Researcher: How does a nanobody grip a site that mixes greasy side chains, acidic groups and exposed loop backbone? Covering the first is favorable, but burying the others has a cost unless they find polar partners. The target is the UPF0102 protein FGL98_13345.

Target sequence: MTDVSPPAAKEPGAERRRADPRHDLGRRGEETAARYLQSRGLVLIDRNWRCREGEIDIVALDEGADTLVVVEVKTRTSTRFGTPVEAVTPVKAARLRRLASCWLRDHPLGVARVRIDVIGVLAPRGGRPQITHISDVTS

Starting nanobody: QLQLVESGGGLVQAGGSLRLSCTASGSDNYMGWFRQGPGKEREFVASITSTGGFTYYVDSVKGRFTISRDNAKNTLYLQMNSLKSEDTAVYYCAAGVIRNNALEVHWGKGTRVTVSS

A model of the two together, with the target as the first chain:
């Protein structure tokens, strides 16, 4: 049937599962990060934007600082695989800066600065999420 | 409703110059220029901050084109120098307005620029 409703079983042999827990964790983490960023006064202007060079999780604007903020969101349920924010390398930061340039080339939005932020979301089962916000990871 | 009216296009010889204008009927907006050459998709040319303090250009026009704005007249400009045949296109003014956590884009009708060799 055309799939208007159920997410048919896309992983053979897993008939008991109703949804992919990793997809749901990432979606919930990004929503948590989005609400956090808004509570800090940022204006969200794009999400899950893709181009040939990759994807940006959240694009936001700090209007008071005339700054485009490109946000990478990392979500985990525990710290046993490192903290959510330890994975940002200089290579990854450079790629995110290139993605910001690509985004700016597609939109009539001029800004004085570009900033890369990382939001780590620790979302334990049965507990409240914890946010780690690293602003301007290249500074 | 936001209205964008472009002018200043025309025929010019390669190496020549043109100045495009775009007058907006609305309040302060994020503004930029795009263009669409024959048989091509629309592409970004330049953008400028609402205060006019910072600009961004596609590499192919950097050093030749200058974007500016006069907020008292609600007018965006594109000074195009050292024009090349590949600059032939319809040039569109675009305005971005942030609304509902998204950037809404409004387009002008375009002004034609033809660069003859």
């Amino acid at each position: 049937m055309t799939d208007v409703s159920p997410p048919a079983a896309k992983e053979p042999g897993a008939e008991r599962r109703r949804a992919d827990p990793r997809h749901d964790l990432g979606r919930r983490g990004e929503e948590t990060a989005a609400r956090y960023l808004q509570s800090r006064g940022l204006v969200l202007i794009d999400r899950n934007w893709r181009c040939r060079e990759g994807e940006i999780d959240i694009v936001a604007l700090d209007e008071g600082a005339d700054t485009l903020v490109v946000v990478e969101v990392k979500t985990r349920t525990s710290t046993r695989f490192g903290t959510p924010v330890e994975a940002v390398t200089p290579v990854k930061a450079a790629r995110l800066r290139r993605l910001a340039s690509c985004w700016l080339r597609d939109h009539p939005l001029g800004v004085a600065r570009v900033r890369i932020d990382v939001i780590g979301v620790l979302a334990p089962r049965g507990g409240r999420p914890q946010i780690t916000h690293i602003s301007d990871v290249t500074s | 409703q936001l209205q964008l009216v472009e002018s200043g296009g025309g025929l010019v010889q390669a190496g020549g110059s043109l100045r495009l204008s775009c007058t907006a009927s609305g309040s302060d907006n994020y503004m930029g220029w795009f263009r669409q050459g024959p048989g091509k998709e629309r592409e970004f040319v330049a953008s400028i901050t609402s205060t006019g303090g910072f600009t961004y250009y596609v590499d192919s026009v950097k050093g030749r084109f200058t974007i500016s704005r006069d907020n008292a007249k609600n007018t965006l400009y594109l000074q195009m120098n050292s024009l090349k045949s590949e600059d032939t296109a319809v040039y569109y003014c675009a305005a971005g307005v942030i609304r509902n956590n998204a950037l809404e884009v409004h387009w002008g009708k375009g002004t034609r620029v033809t660069v003859s060799s």

Modeller: Every structure and verdict here comes from computed predictions of the interface, with no affinity measured. Numbering runs sequentially along each chain, without an antibody scheme. At the start, binder Phe34, Ser47, Ala94 and Val105 surround target Pro108 in a loop, while binder Ile98 and Asn101 lie against a strand at target Ile45 and Leu44. Each step is made on the current lead and compared with it.

Researcher: What does Thr49Ser, in the binder's CDR2, do?

Modeller: It is predicted to be beneficial and becomes the current lead. Threonine rests against target Gly110, whereas serine, a methyl group smaller, only grazes it. Meanwhile, binder Tyr56 gains contact with target Gly110 and Val111 and a hydrogen bond to the Val111 backbone. Removing the methyl may let this face settle against the loop.

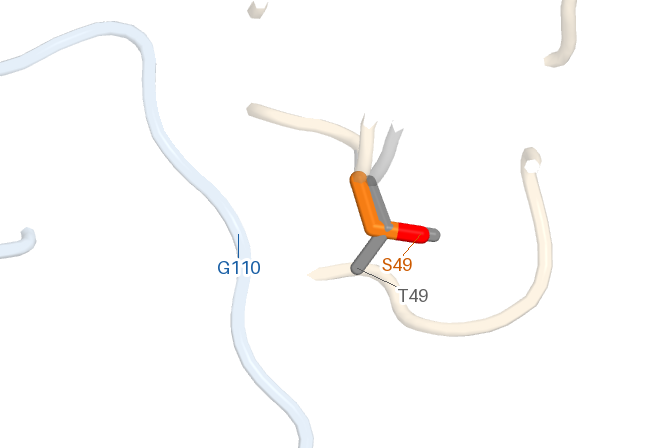
Binder Thr49Ser is shown beside target Gly110, with the old side chain gray, the new one orange and the target blue. These views use one predicted model apiece and draw its polar contacts as dashes; the description keeps to bonds found in a majority of the models.

Researcher: And Met31Ile, at the end of CDR1?

Modeller: That is a large predicted loss, so methionine stays. It only brushes target Pro108, yet the variant has no reliable placement on the target. So slight a contact does not explain the result; perhaps isoleucine's branching near the backbone disturbs the nanobody's own packing.

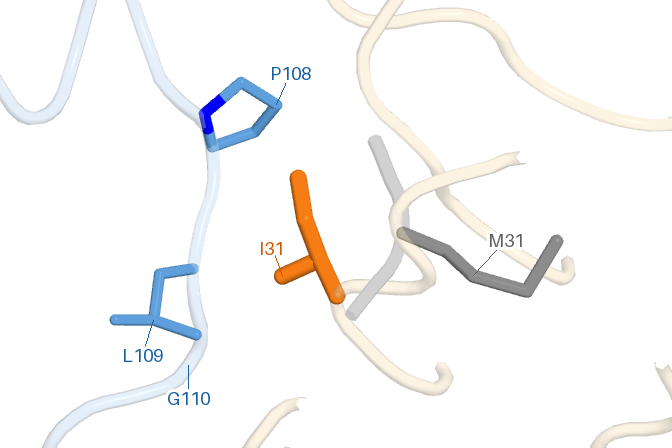
Binder Met31Ile is shown with target Pro108, Leu109 and Gly110.

Researcher: How does Gly96Arg in CDR3 fare?

Modeller: It is expected to be a much weaker binder and is dropped. Gly96 lies at the fringe of target Pro108, and with arginine the complex becomes uncertain. Glycine needs almost no room and allows unusual backbone angles, and either property could matter here.

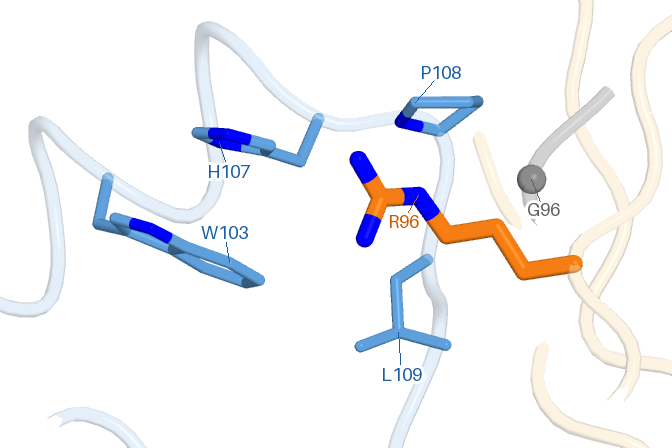
Binder Gly96Arg appears with target Trp103, His107, Pro108 and Leu109.

Researcher: What about Ser47Glu with Tyr56Phe, on either side of CDR2?

Modeller: The pair comes out far behind in the prediction, and neither is kept. Binder Ser47 sits against target Pro108 and Leu109. Binder Tyr56 touches target Leu104, Gly110 and Val111, hydrogen bonding to the Val111 backbone. The variant has no trustworthy pose. A charge against nonpolar residues or the loss of tyrosine's hydroxyl could be responsible, but this step cannot separate them.

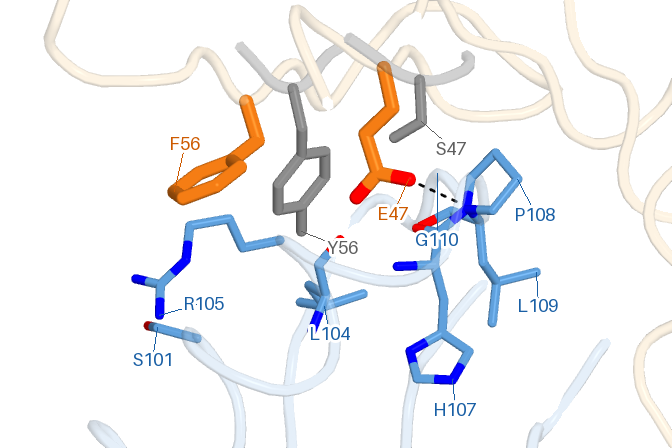
Binder Ser47Glu and Tyr56Phe are drawn with target residues including Leu104, Pro108, Leu109 and Gly110.

Researcher: What happens with Tyr30Arg in CDR1?

Modeller: It is predicted to impair binding, so the current lead stands. Like tyrosine, arginine lies against target Leu109, and it adds a salt bridge to target Asp66 and a hydrogen bond to the Gly110 backbone. However, binder Tyr56 loses its hydrogen bond to target Val111. The new polar contacts may not repay that loss and the cost of stripping water from a charge.

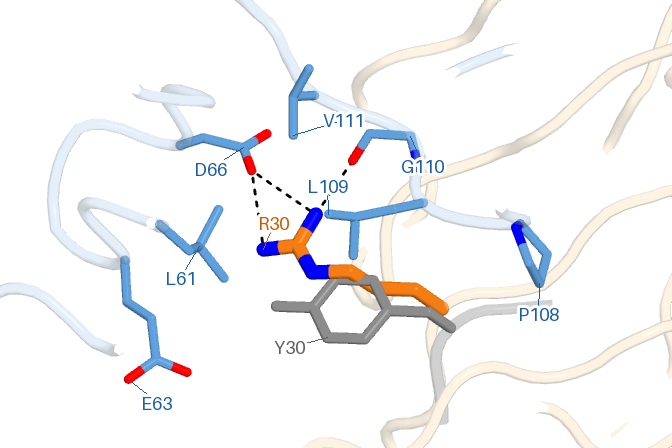
Binder Tyr30Arg is shown among target residues including Asp66, Leu109, Gly110 and Val111.

Researcher: And Asn101Phe together with Ala102Glu, in CDR3?

Modeller: They are predicted to be strongly deleterious and are set aside. Binder Asn101 rests on target Leu44, and binder Ala102 skims Leu44 and Ile45. The variant cannot be placed with confidence. Glutamate might be repelled by nearby target Asp46, or the phenyl ring might not fit.

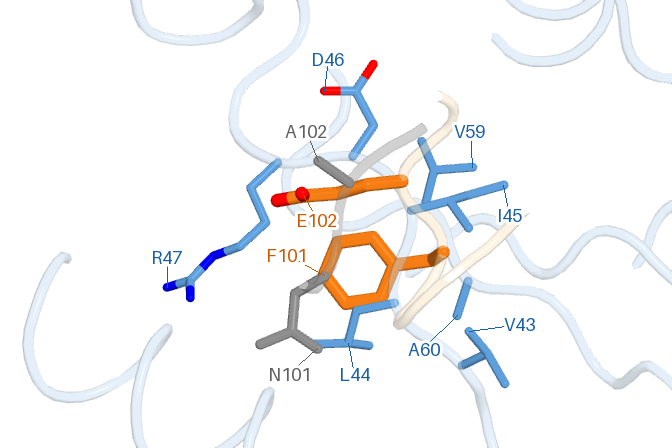
Binder Asn101Phe and Ala102Glu appear with target residues including Leu44, Ile45 and Asp46.

Researcher: What of Ala95Leu with Leu103Tyr, also in CDR3?

Modeller: This step is a large predicted loss and is not carried forward. Binder Ala95 just reaches target Pro108. Binder Leu103 nestles against target Trp103, His107 and Leu109, while its backbone hydrogen bonds to that of target Ile45. No dependable arrangement emerges for the variant. Both replacements add bulk, so crowding is plausible at either position.

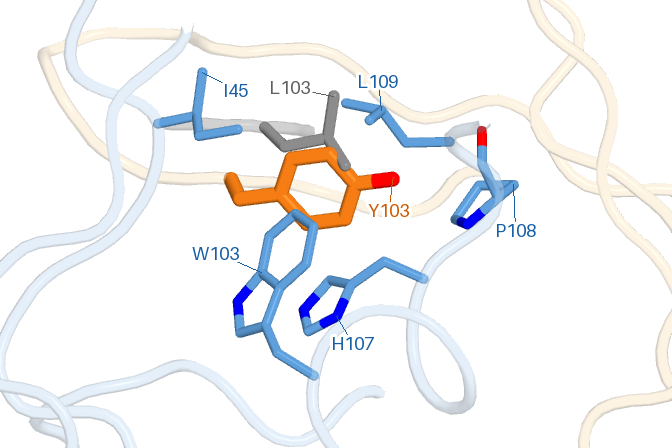
Binder Leu103Tyr is drawn with target Ile45, Trp103, His107, Pro108 and Leu109.

Researcher: How does Ala102Lys do in that loop?

Modeller: It is predicted to improve binding and joins the current lead. Alanine has only glancing contact with target Leu44 and Ile45; lysine keeps that and also just reaches Asp46. There is no steady salt bridge at this stage, but attraction toward the acidic side chain is a reasonable inference.

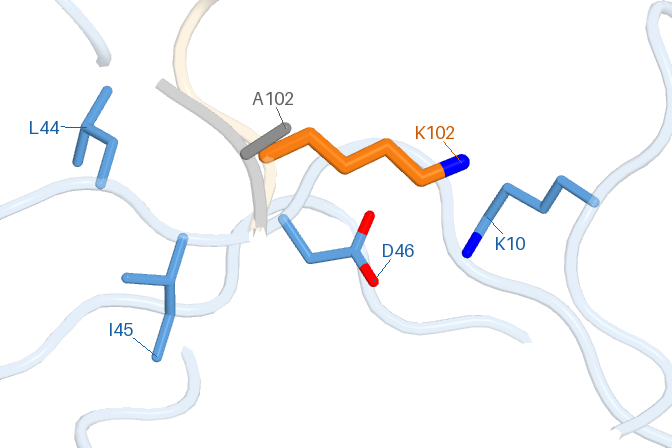
Binder Ala102Lys is shown with target Lys10, Leu44, Ile45 and Asp46.

Researcher: And Arg99Lys, in the middle of CDR3?

Modeller: It is predicted to be neutral, and arginine stays. Neither residue makes lasting contact with the target, and both are positive, so the interface probably feels little difference.

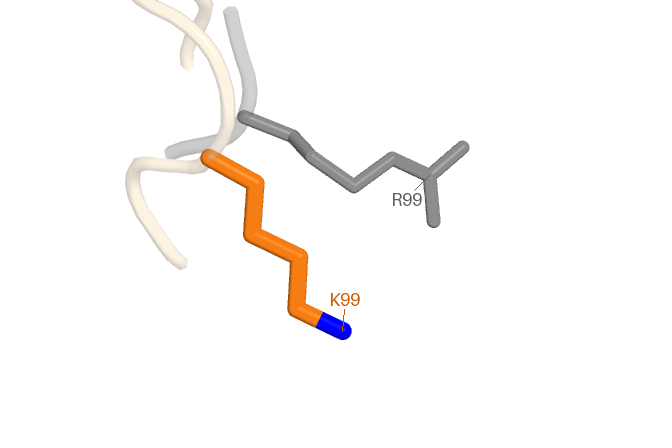
Binder Arg99Lys is shown with no target residue near enough to draw.

Researcher: What about Tyr30Thr in CDR1 with Ser50Arg in CDR2?

Modeller: The pair comes out ahead in the prediction, and both enter the current lead. Binder Thr30 keeps tyrosine's contact with target Leu109 and adds a hydrogen bond to the Pro108 backbone. Binder Ser50 has no steady partner, whereas the longer, positive Arg50 forms a salt bridge with target Glu63. Both changes look chemically suitable, but they arrive together and the binder shifts on the target, so neither can take the credit alone.

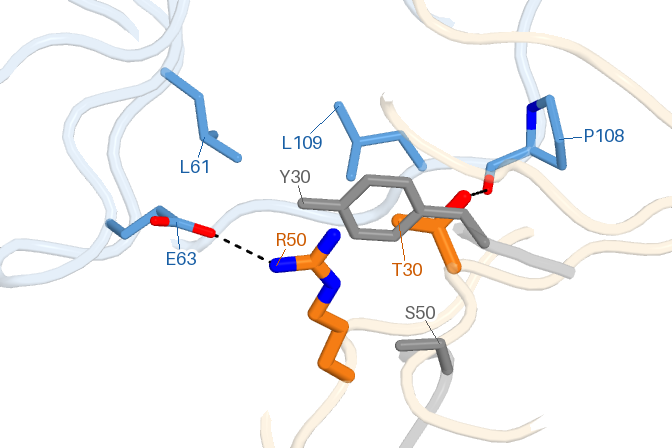
Binder Tyr30Thr and Ser50Arg appear with target Leu61, Glu63, Pro108 and Leu109.

Researcher: What does Ser47Tyr do, just before CDR2?

Modeller: It is predicted to impair binding severely, so serine remains. In the current lead, Ser47 fits against target Pro108 and Leu109 and hydrogen bonds to the Leu109 backbone. Tyrosine leaves the binder without a convincing placement. This suggests a tight space suited to a small polar residue, which also fits the earlier step containing glutamate here.

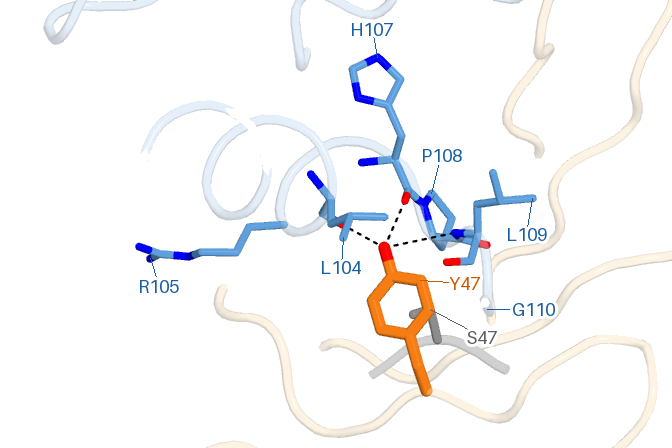
Binder Ser47Tyr is drawn with target residues including His107, Pro108 and Leu109.

Researcher: And Gly32Trp, just after CDR1, with Asn101Gln in CDR3?

Modeller: That variant is expected to be a far weaker binder and is discarded. Binder Gly32 lightly touches target Pro108, while binder Asn101 now hydrogen bonds to target Gln38 as well as resting on Leu44. The variant's contacts are too uncertain to read. Tryptophan could crowd the proline, or the longer glutamine could misplace its amide. Neither replacement of Asn101 comes alone, so its own importance is unresolved.

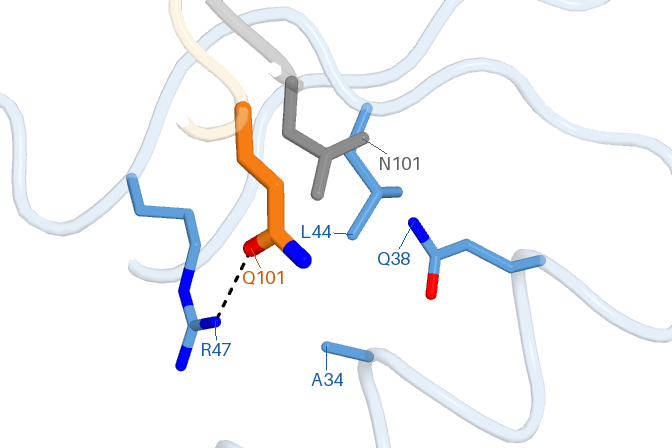
Binder Asn101Gln is shown with target Ala34, Gln38, Leu44 and Arg47.

Researcher: How does Lys102Asn in CDR3 compare?

Modeller: It is a large predicted loss, and lysine is retained. In the current lead, Lys102 makes a salt bridge with target Asp46. Asparagine is shorter and uncharged, and gives no reliable complex. This single replacement supports the inference that a positive charge matters here.

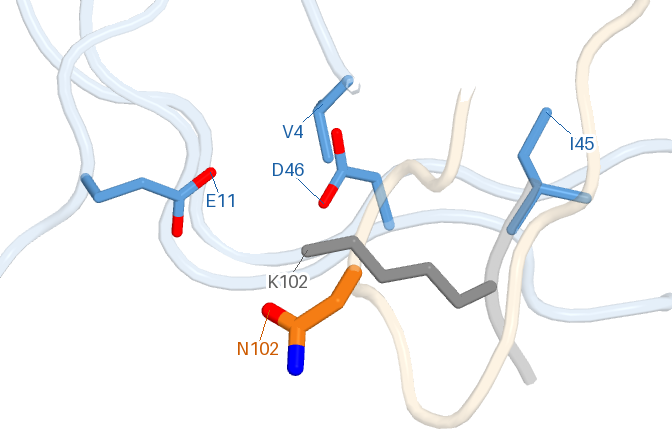
Binder Lys102Asn appears with target Val4, Glu11, Ile45 and Asp46.

Researcher: What if Lys102Asn comes with Tyr56Phe, beside CDR2?

Modeller: The combination also falls far behind in the prediction and is dropped, with no settled pose. Binder Tyr56 by now only grazes target Arg105, while binder Lys102 again gives up the charge that pairs with target Asp46. Since Lys102Asn alone suffices for a large predicted loss, this says little about Tyr56Phe.

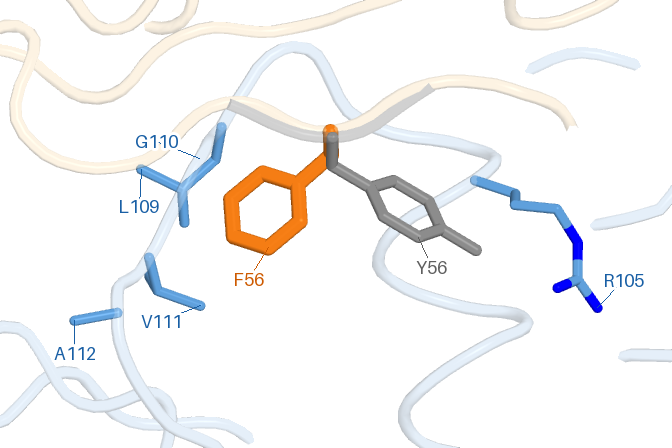
Binder Tyr56Phe is drawn with target Arg105, Leu109, Gly110, Val111 and Ala112.

Researcher: What about Ile98Phe in CDR3?

Modeller: It is predicted to be strongly deleterious, so isoleucine stays. Ile98 lies against target Val43 and Ile45, and the phenylalanine variant cannot be positioned reliably. Being hydrophobic is apparently not enough, as a broad, flat ring may fit this patch poorly.

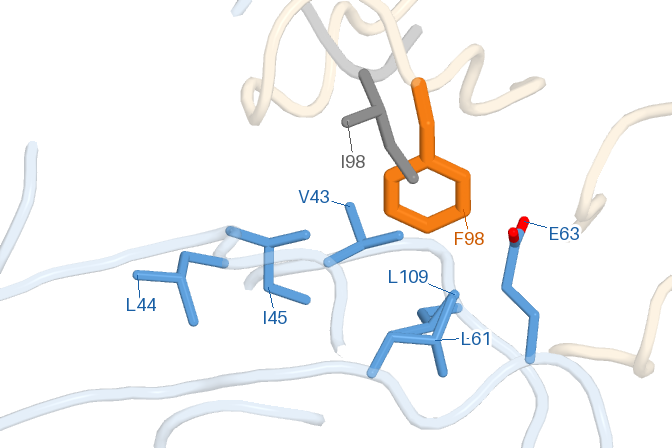
Binder Ile98Phe is shown with target residues including Val43, Leu44 and Ile45.

Researcher: And Ile98Val at the same position?

Modeller: It comes out about level in the prediction, and the current lead keeps isoleucine. Valine preserves the contacts with target Val43 and Ile45. Taken with the phenylalanine result, this suggests that a compact, branched shape matters more than isoleucine's extra carbon.

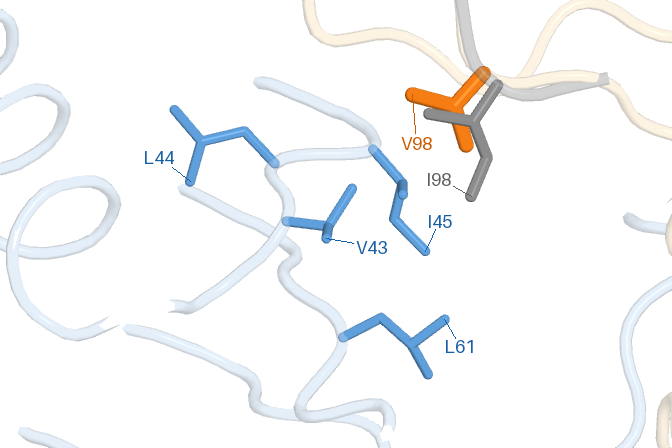
Binder Ile98Val appears with target Val43, Leu44, Ile45 and Leu61.

Researcher: How does Leu103Lys, further along CDR3, fare?

Modeller: It is expected to be a much weaker binder and is not kept. Binder Leu103 sits against target Trp103 and His107 and shares a backbone hydrogen bond with target Ile45. With lysine, the placement becomes doubtful. Its backbone could make the same bond, so the likelier problem is burying a charge where leucine offers a snug, nonpolar fit.

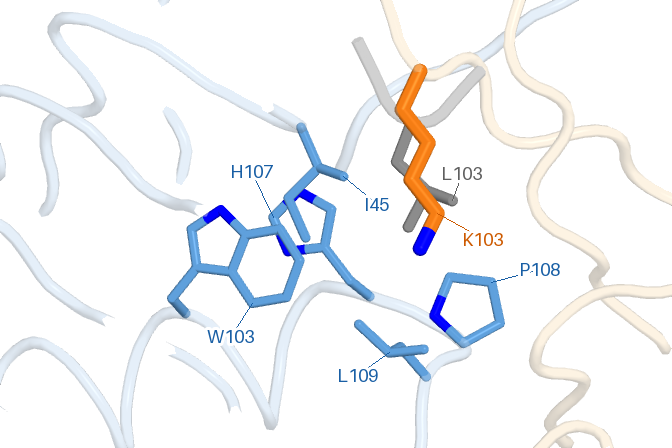
Binder Leu103Lys is drawn with target Ile45, Trp103, His107, Pro108 and Leu109.

Researcher: Which design is best overall?

Modeller: The one carrying Tyr30Thr, Thr49Ser, Ser50Arg and Ala102Lys. It comes out far ahead of the start in the prediction, with a confidently modelled interface.

Final sequence: QLQLVESGGGLVQAGGSLRLSCTASGSDNTMGWFRQGPGKEREFVASISRTGGFTYYVDSVKGRFTISRDNAKNTLYLQMNSLKSEDTAVYYCAAGVIRNNKLEVHWGKGTRVTVSS

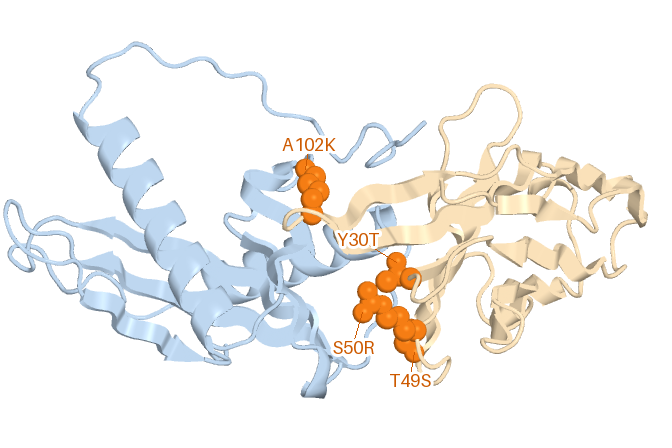
The whole final complex shows the target in pale blue and the binder in pale orange, with side chains that differ from the start as orange spheres.

Researcher: So what does this target want from a binder?

Modeller: The predictions favor a close fit around target Pro108 and Leu109. Binder Phe34, Ala94 and Val105 give the proline nonpolar company, while Thr30, Ser47 and the backbone of Met31 hydrogen bond to the target loop's backbone. Small serines suit binder positions 47 and 49. On the flanks, binder Phe44 meets target Arg105, and binder Phe54 meets target Asp66 and Ala112.

In CDR3, they favor isoleucine or valine at 98, against target Val43 and Ile45, and leucine at 103, against target Trp103 and His107. Binder Asn101 supplies a hydrogen bond to target Gln38. Long, positive side chains suit the acidic residues: binder Lys102 for target Asp46 and, on less direct evidence, binder Arg50 for target Glu63.

They disfavor bulk at binder positions 47 and 96, isoleucine at 31, phenylalanine at 98, lysine at 103 and losing the charge at 102. Enlarging 32 or 95 is suspect too, though seen only in pairs. As arginine at 30 suggests, a new salt bridge can still come with a predicted loss, so each added contact has to be weighed against what it disturbs.